# Designing a nanobody against a DUF4160 protein

The target is a DUF4160 domain-containing protein, possibly just one domain of it. The site combines a leucine-bearing strand, neighbouring loops, the C-terminal tail and a helix rich in charged residues. All structures and binding effects described here are computed, not measured.

Target sequence: MPQILRIGPYTIYFWSNENNPLEPIHVHIAEGTPSENATKIWITSTGKTLLSNNSSHIPDRILRKIMRIIESNSAAIIEKWINQFGEIRYFC

Starting nanobody: EVQLVESGGGLVQPGRSLTLSCAASGFTSSDSNMGWYRQAPGKQRELVAAIVDDKAFYADSVKGRFTISRDNAKNSIYLQMNSLRPEDTALYYCAAGDDRYTFDYWGQGTQVTVSS

Predicted complex (target, then binder):
């Protein structure tokens, strides 16, 4: 599972085995160890973010800051996704 | 001051339809990304549908059954929910954002219960 970023206690990542069927590009945010039910953030076709769910219960103020950092890194995240899966589609 | 007020929830039988409304004030809805989230008992709030850059998007669980729409004259968005199932039971929230972040403003929610 590729770790993309670490921001304080939070890990931003995506699962490397989401090929069947491949979801639109997204990342998870977990405090500490990655889990299957972590906060899920869609990466949009314009490099923005859209909250799918906040299952890690990240405080709203912190979540907004993390999402801004994810947006600033969206090109690198997209590149890693394409390298992992060979294709990309966007939720929006 | 931004305010979002949901309405239209209720108790319905499986297979029936409901329309949820969200009236916005303090901003122009046509200039914003808006969406509907839901929170089922014991679960976390999840995205159901969104209007982003004037295009509608849906979670896989509701595609083909739900339709999000916007009425600029009433500064409102709607969620038409057809073919309702018990698993659609949730508190439905309207959300809006006016910058590059997802959604900064939330309504108080309207309850939808699908049960025999």
């Amino acid at each position: 599972m590729p770790q993309i970023l670490r921001i304080g206690p939070y890990t931003i990542y995506f699962w490397s085995n989401e090929n069947n069927p491949l979801e639109p590009i997204h990342v998870h945010i977990a405090e500490g160890t990655p889990s299957e039910n972590a906060t899920k953030i869609w990466i949009t076709s314009t490099g923005k973010t859209l909250l799918s769910n906040n299952s890690s219960h990240i405080p709203d103020r912190i979540l907004r800051k993390i999402m801004r950092i994810i947006e600033s890194n969206s090109a690198a995240i997209i590149e890693k996704w394409i390298n992992q899966f060979g294709e990309i589609r966007y939720f929006c | 001051e931004v305010q979002l007020v949901e309405s239209g929830g209720g108790l319905v039988q499986p297979g029936r339809s409901l329309t949820l409304s969200c009236a916005a004030s303090g901003f122009t809805s046509s200039d914003s990304n808006m969406g509907w989230y839901r929170q089922a008992p014991g679960k976390q709030r999840e995205l159901v549908a969104a209007i982003v850059d004037d295009k509608a998007f849906y979670a896989d669980s509701v595609k083909g059954r739900f339709t999000i729409s916007r009425d600029n004259a009433k500064n409102s968005i709607y969620l038409q929910m057809n073919s309702l199932r018990p698993e659609d039971t949730a508190l439905y929230y309207c959300a809006a954002g006016d910058d590059r972040y997802t959604f900064d403003y939330w309504g108080q929610g309207t309850q939808v219960t699908v049960s025999s």

Numbering is sequential along each chain and follows no antibody scheme. Initially, the binder's framework residues Tyr37 and Leu47 meet the target strand at Leu50 to Ser52. Its CDR2 loop lies against target Phe91 and Cys92, while CDR3 reaches target Leu50 and the helix. Each trial edits the running best, at first the starting nanobody.

## The strand, tail and helix

Q: Is Phe103Tyr likely to hurt the interaction with the target?

A: No, the predicted interaction stays about the same, and the edit is not kept. Either ring at this CDR3 position rests on target Leu50, so the added hydroxyl appears to offer little.

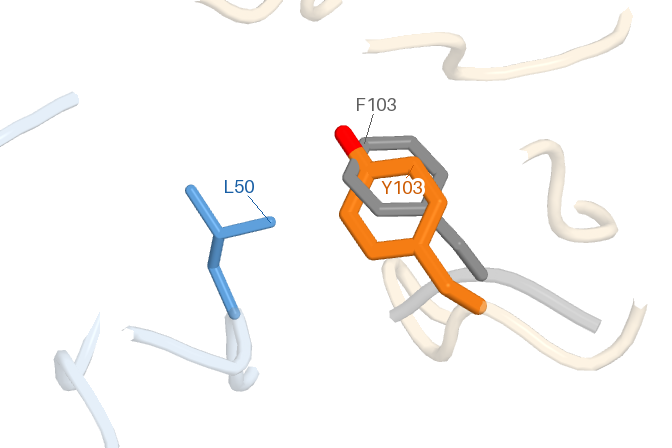
Phe103Tyr beside target Leu50, with the old side chain gray, the new one orange and the target residue blue. Dashes in these pictures mark polar contacts in a single prediction; the discussion ignores those that don't recur across predictions.

Q: Does Tyr58Ala reduce the binder's affinity?

A: No, predicted affinity rises greatly, making this the running best. Both CDR2 side chains only graze target Phe91, so local contacts do not explain the gain. Elsewhere, binder Asp60 gains a salt bridge to target Arg89, and binder Tyr101 a hydrogen bond to the backbone of target Arg64. Some packing is lost, and binder Lys63 nears the like-charged Arg89. Removing the ring may let the binder settle differently.

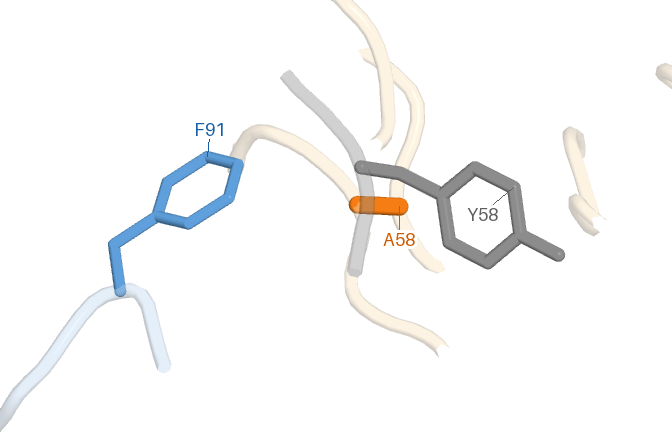
Tyr58Ala beside target Phe91.

Q: How does Phe57Tyr + Arg100Thr + Thr102Phe alter recognition of the target?

A: Modelled recognition improves, and all three edits carry forward. Binder position 57 keeps its packing against target Phe91 and Cys92. In CDR3, Thr100 gives up a salt bridge to target Glu71 but removes a positive charge near target Lys48 and Arg68. Position 102 trades target Leu50 for Asp60, Leu63, Arg64 and Met67, while binder Tyr101 loses its backbone bond. Reduced repulsion or broader packing could help, but neither is isolated.

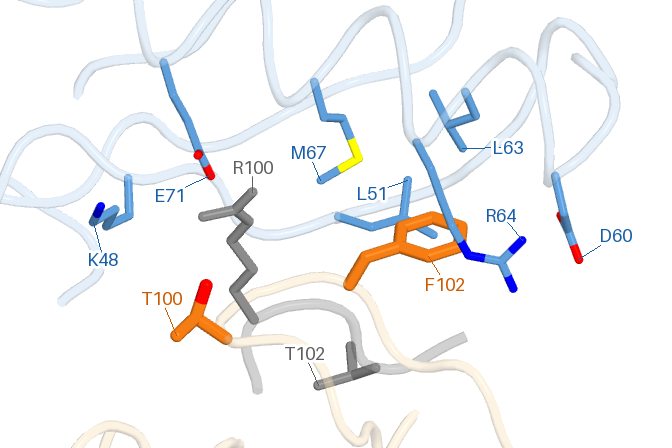
Arg100Thr + Thr102Phe among target residues including Lys48, Arg64, Met67 and Glu71.

Q: Would you expect Ala58Tyr to help the binder engage?

A: No, it should greatly hinder predicted engagement, so Ala58 stays. The restored tyrosine again only brushes target Phe91. The contacts reveal no cause, but alanine now beats tyrosine in two backgrounds.

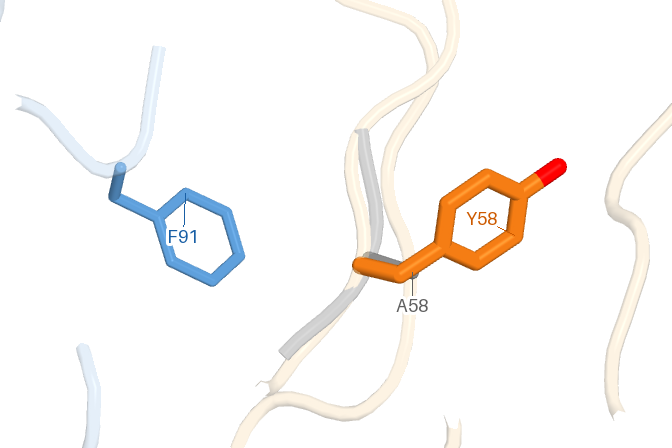
Ala58Tyr beside target Phe91.

## CDR2 and CDR3 across the site

Q: Could you tell me whether Tyr57Gly + Phe102Asn is likely to hurt the interaction?

A: No, it is predicted to help, and the pair joins the running best. Gly57 gives up most contact with the target's tail, as Asn102 does with the helix. In exchange, binder Ala50 and Val52 reach target Leu50, and binder Asp53 hydrogen-bonds to target Thr46. Less bulk may allow a closer fit against the strand.

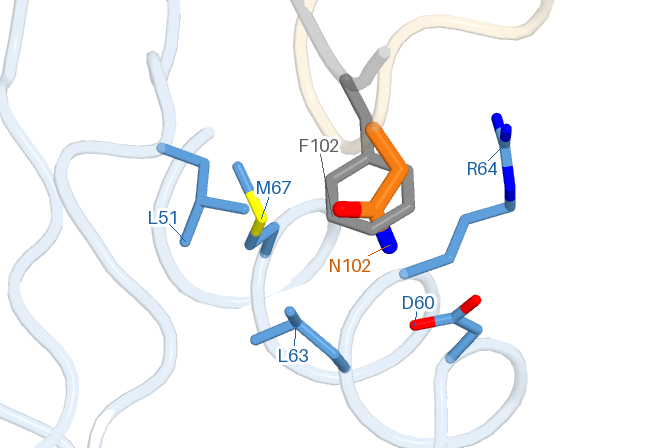
Phe102Asn with target Leu51, Asp60, Leu63, Arg64 and Met67.

Q: Does Gly57Ala + Thr100Ser reduce affinity?

A: Yes, computed affinity falls, and the pair is dropped. Ala57 presses against target Phe91 and Cys92, while binder Ala50 loses target Leu50 and binder Asp53 loses target Thr46. Ser100, like threonine, only skims target Lys48. Even a methyl group at 57 may hold CDR2 away, though the two edits are not separated.

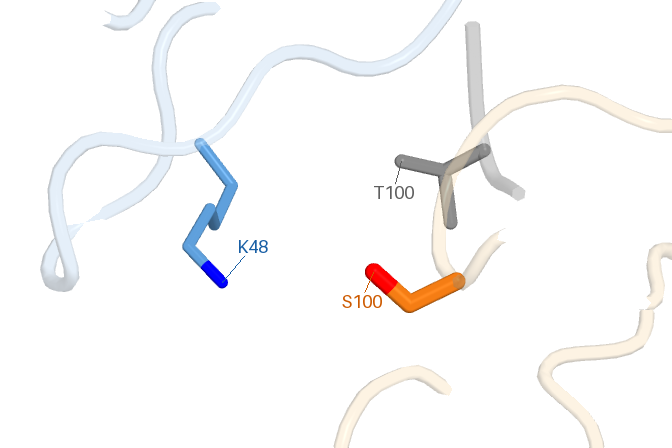
Thr100Ser near target Lys48, with the old binder laid onto the new pose.

Q: How does Lys55Leu + Ala58Ile + Tyr101Asn alter recognition?

A: Predicted recognition worsens sharply, and none is kept. The binder adopts a different pose. In CDR2, position 55 leaves target Thr46 and Cys92 for Ile7 to Tyr10 and Ile62, and Ile58 forms a backbone hydrogen bond with target Arg6. Asn101 loses tyrosine's broad helix packing and its hydrogen bond to target Glu71. Any of the three edits could contribute.

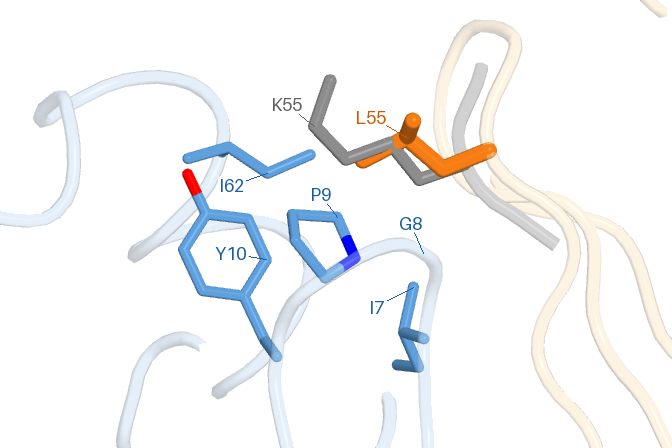
Lys55Leu with target Ile7 to Tyr10 and Ile62, the old binder laid onto the new pose.

Q: Would you expect Gly57Arg + Asp99Gly to help engagement?

A: No, modelled engagement is much poorer, so the running best stands. Arg57 lies against the target's tail and hydrogen-bonds to its Phe91 backbone, but the pose shifts and CDR2 loses its Leu50 packing and Thr46 bond on the target. In CDR3, Gly99 forfeits salt bridges to target Arg64 and Arg68. Bulk at 57 is a plausible but unisolated cause.

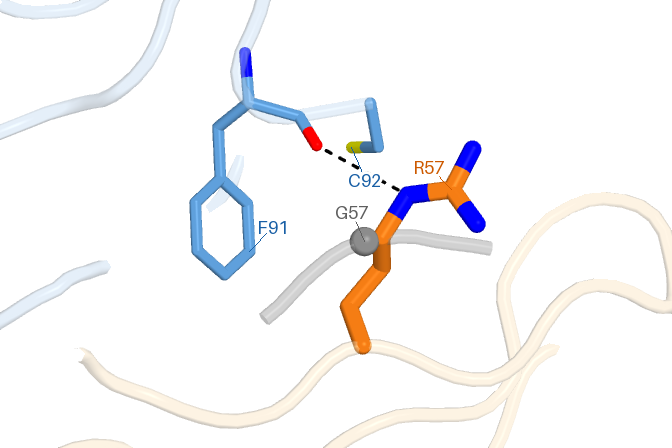
Gly57Arg beside target Phe91 and Cys92.

## The charged helix and the tail

Q: Is Ala58Arg + Asp99Glu likely to hurt the interaction?

A: No, the computed interaction hardly changes, and neither edit is kept. Arg58, like alanine, scarcely meets target Phe91. Glu99 loses both salt bridges and sits near the like-charged target Glu71. Binder Thr100 gains target Leu50 as binder Ala50 loses it, and binder Asn102 bonds to target Arg64. Since arginine is tolerated here, size alone seems not to explain tyrosine's penalty at 58.

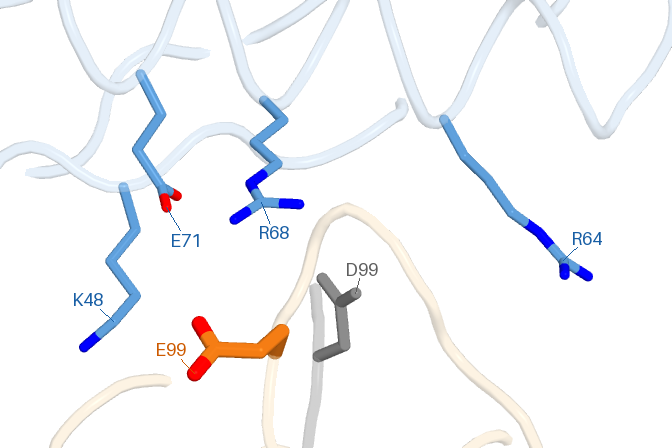
Asp99Glu among target Lys48, Arg64, Arg68 and Glu71.

Q: Does Asn102Thr reduce affinity?

A: No, predicted affinity seems steady, and Asn102 stays. Where asparagine makes only glancing contact, threonine packs against target Leu63 and Arg64 and hydrogen-bonds to the latter. These extra contacts bring no clear benefit.

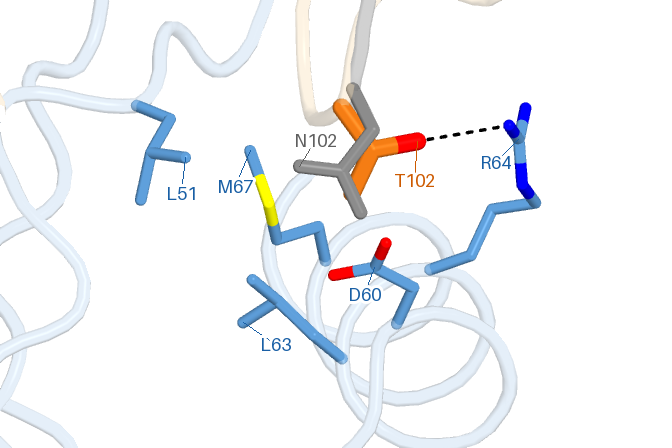
Asn102Thr with target Leu51, Asp60, Leu63, Arg64 and Met67.

Q: How does Gly57Tyr alter recognition?

A: Modelled recognition becomes far worse, so Gly57 stays. The ring regains target Phe91 and Cys92, but binder Ala50 and Val52 lose target Leu50, and binder Asp53 loses its bond to target Thr46. This single edit isolates position 57 and suggests that a side chain there costs more valuable contacts nearby.

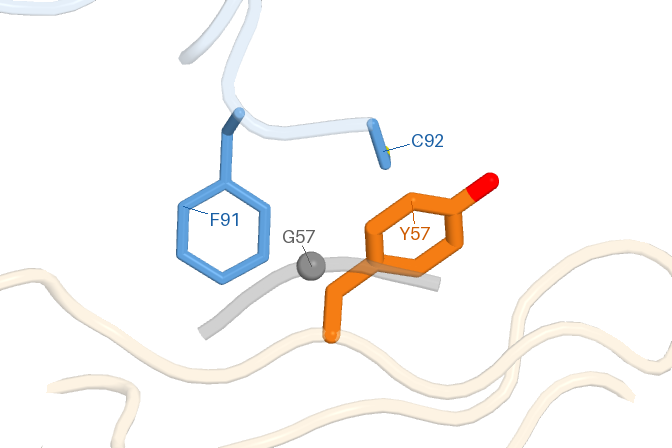
Gly57Tyr beside target Phe91 and Cys92.

Q: Would you expect Asp99Gln + Asn102Tyr to help engagement?

A: No, predicted engagement seems unaffected, and the pair is set aside. Neutral Gln99 loses the salt bridges to target Arg64 and Arg68. Tyr102 spreads over target Asp60, Leu63, Arg64 and Met67, hydrogen-bonding to that aspartate. The effects might cancel, or both might be small.

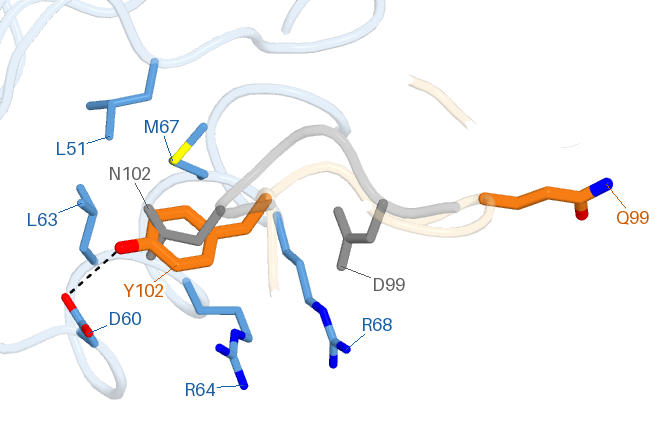
Asp99Gln + Asn102Tyr with target residues including Asp60, Arg64, Met67 and Arg68.

Q: Could you tell me whether Asp99Gln alone is likely to hurt the interaction?

A: No, the modelled interaction stays about level, and Asp99 is retained. Glutamine again loses both salt bridges and merely brushes target Lys48. The bridges appear dispensable, perhaps because pairing charges only just repays the cost of taking them out of water.

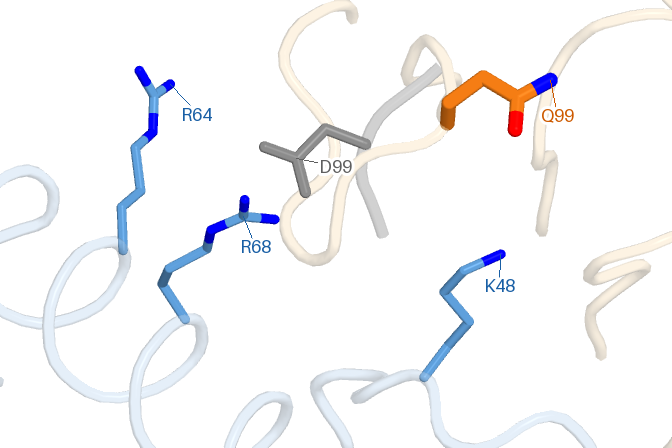
Asp99Gln with target Lys48, Arg64 and Arg68.

## Around the central strand

Q: Does Ala56Met reduce affinity?

A: No, computed affinity holds steady, and the edit is not kept. Like alanine, methionine at this CDR2 position hardly reaches target Phe91 and Cys92, so its longer hydrophobic chain seems to find nothing to fill.

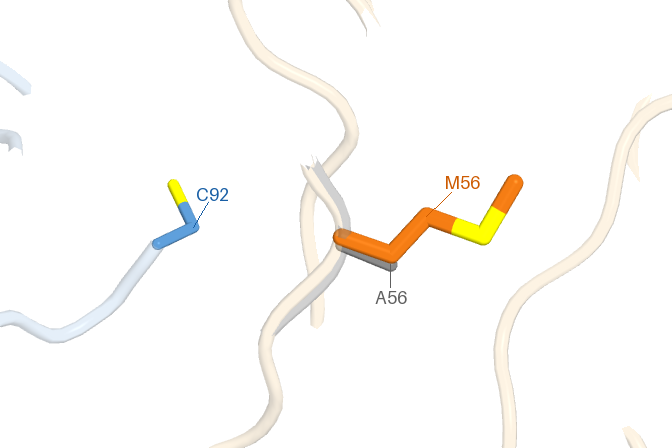
Ala56Met near target Cys92.

Q: How does Ala56Leu + Phe103Trp alter recognition?

A: Predicted recognition is essentially unchanged, and the running best stands. Leu56 remains at the fringe of the target's tail. Trp103 covers target Leu50 as phenylalanine does, while binder Ala50 loses that contact. The larger ring offers no evident advantage.

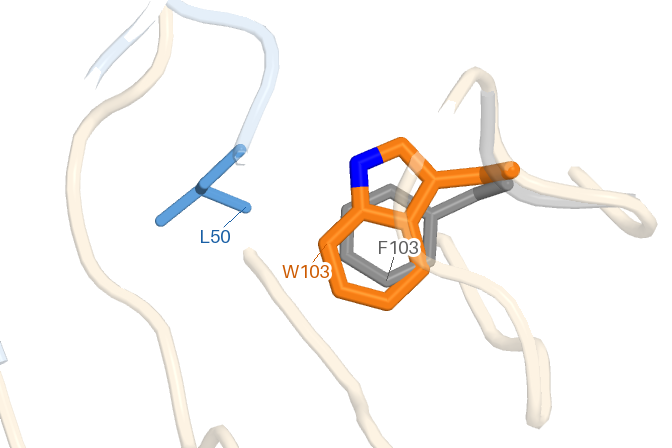
Phe103Trp beside target Leu50.

Q: Would you expect Thr100His + Asn102Leu to help engagement?

A: No, computed engagement is much the same, and neither edit carries forward. Both positions gain firmer contacts: His100 hydrogen-bonds to target Glu71, and Leu102 rests on target Leu50. Binder Phe103 moves from that leucine to target Leu51 and Leu63, while binder Tyr101 trades packing on target Arg68 for a bond to the Arg64 backbone. CDR3 seems to rearrange without net gain.

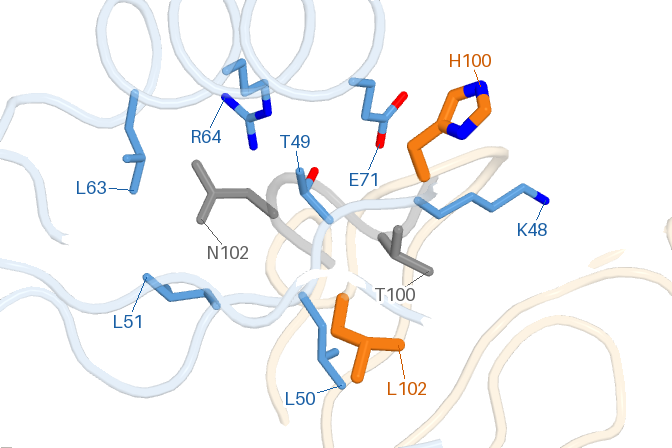
Thr100His + Asn102Leu with target residues including Lys48, Leu50, Arg64 and Glu71.

Q: Is Asp53Tyr + Thr100Gln + Tyr101Ile likely to hurt the interaction?

A: Yes, it is predicted to hurt, and the edits are dropped. Tyr53 loses aspartate's hydrogen bond to target Thr46 and salt bridge to target Lys48, although Gln100 now leans on that lysine. Ile101 preserves the helix packing but lacks a hydroxyl to bond with target Glu71. The lost polar contacts may explain the decline, but no edit is isolated.

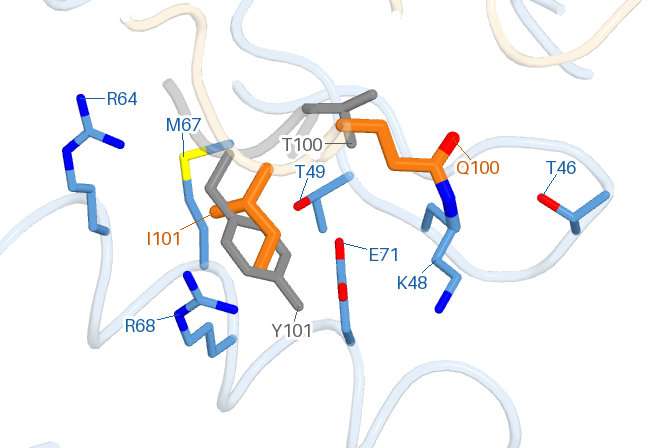
Thr100Gln + Tyr101Ile with target residues including Lys48, Met67, Arg68 and Glu71.

## The whole interface

The overall best carries Phe57Gly + Tyr58Ala + Arg100Thr + Thr102Asn. It is predicted to bind far better than the starting nanobody, with a confidently modelled interface.

Final nanobody: EVQLVESGGGLVQPGRSLTLSCAASGFTSSDSNMGWYRQAPGKQRELVAAIVDDKAGAADSVKGRFTISRDNAKNSIYLQMNSLRPEDTALYYCAAGDDTYNFDYWGQGTQVTVSS

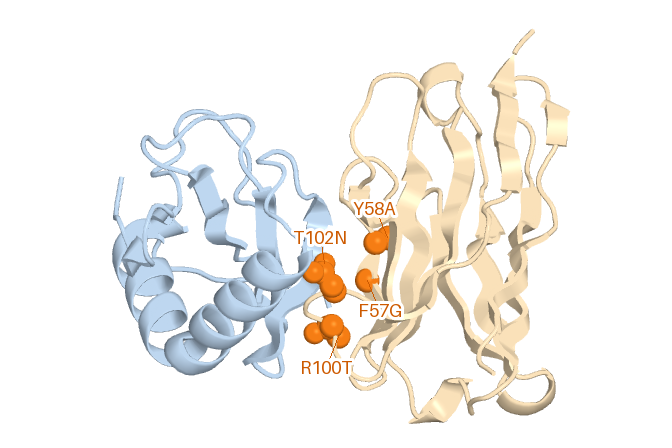
The final complex, with the target pale blue, the binder pale orange and side chains that differ from the start as orange spheres.

The predictions favor a binder seated closely on the target strand. Binder Leu47, Ala50, Val52 and Phe103 give target Leu50 hydrophobic partners, and other aromatic rings are tolerated at 103. Binder Tyr37 and Leu47 hydrogen-bond to the strand's backbone, while binder Asp60 and Asp104 pair with target Arg89 and Arg64, though no trial edits these four.

The clearest preferences are in CDR2: glycine at 57, and alanine over tyrosine at 58. The predictions also favor keeping binder Asp53, whose carboxylate suits target Thr46 and Lys48, and binder Tyr101, whose ring and hydroxyl suit the helix, although that evidence comes from combined edits. A neutral residue at binder position 100 plausibly suits the nearby positive charges, while positions 56, 99 and 102 accept varied side chains.

Above all, the predictions favor avoiding tyrosine at binder position 58 and any side chain at 57 that gains contact with the target's tail at the expense of its Leu50 and Thr46.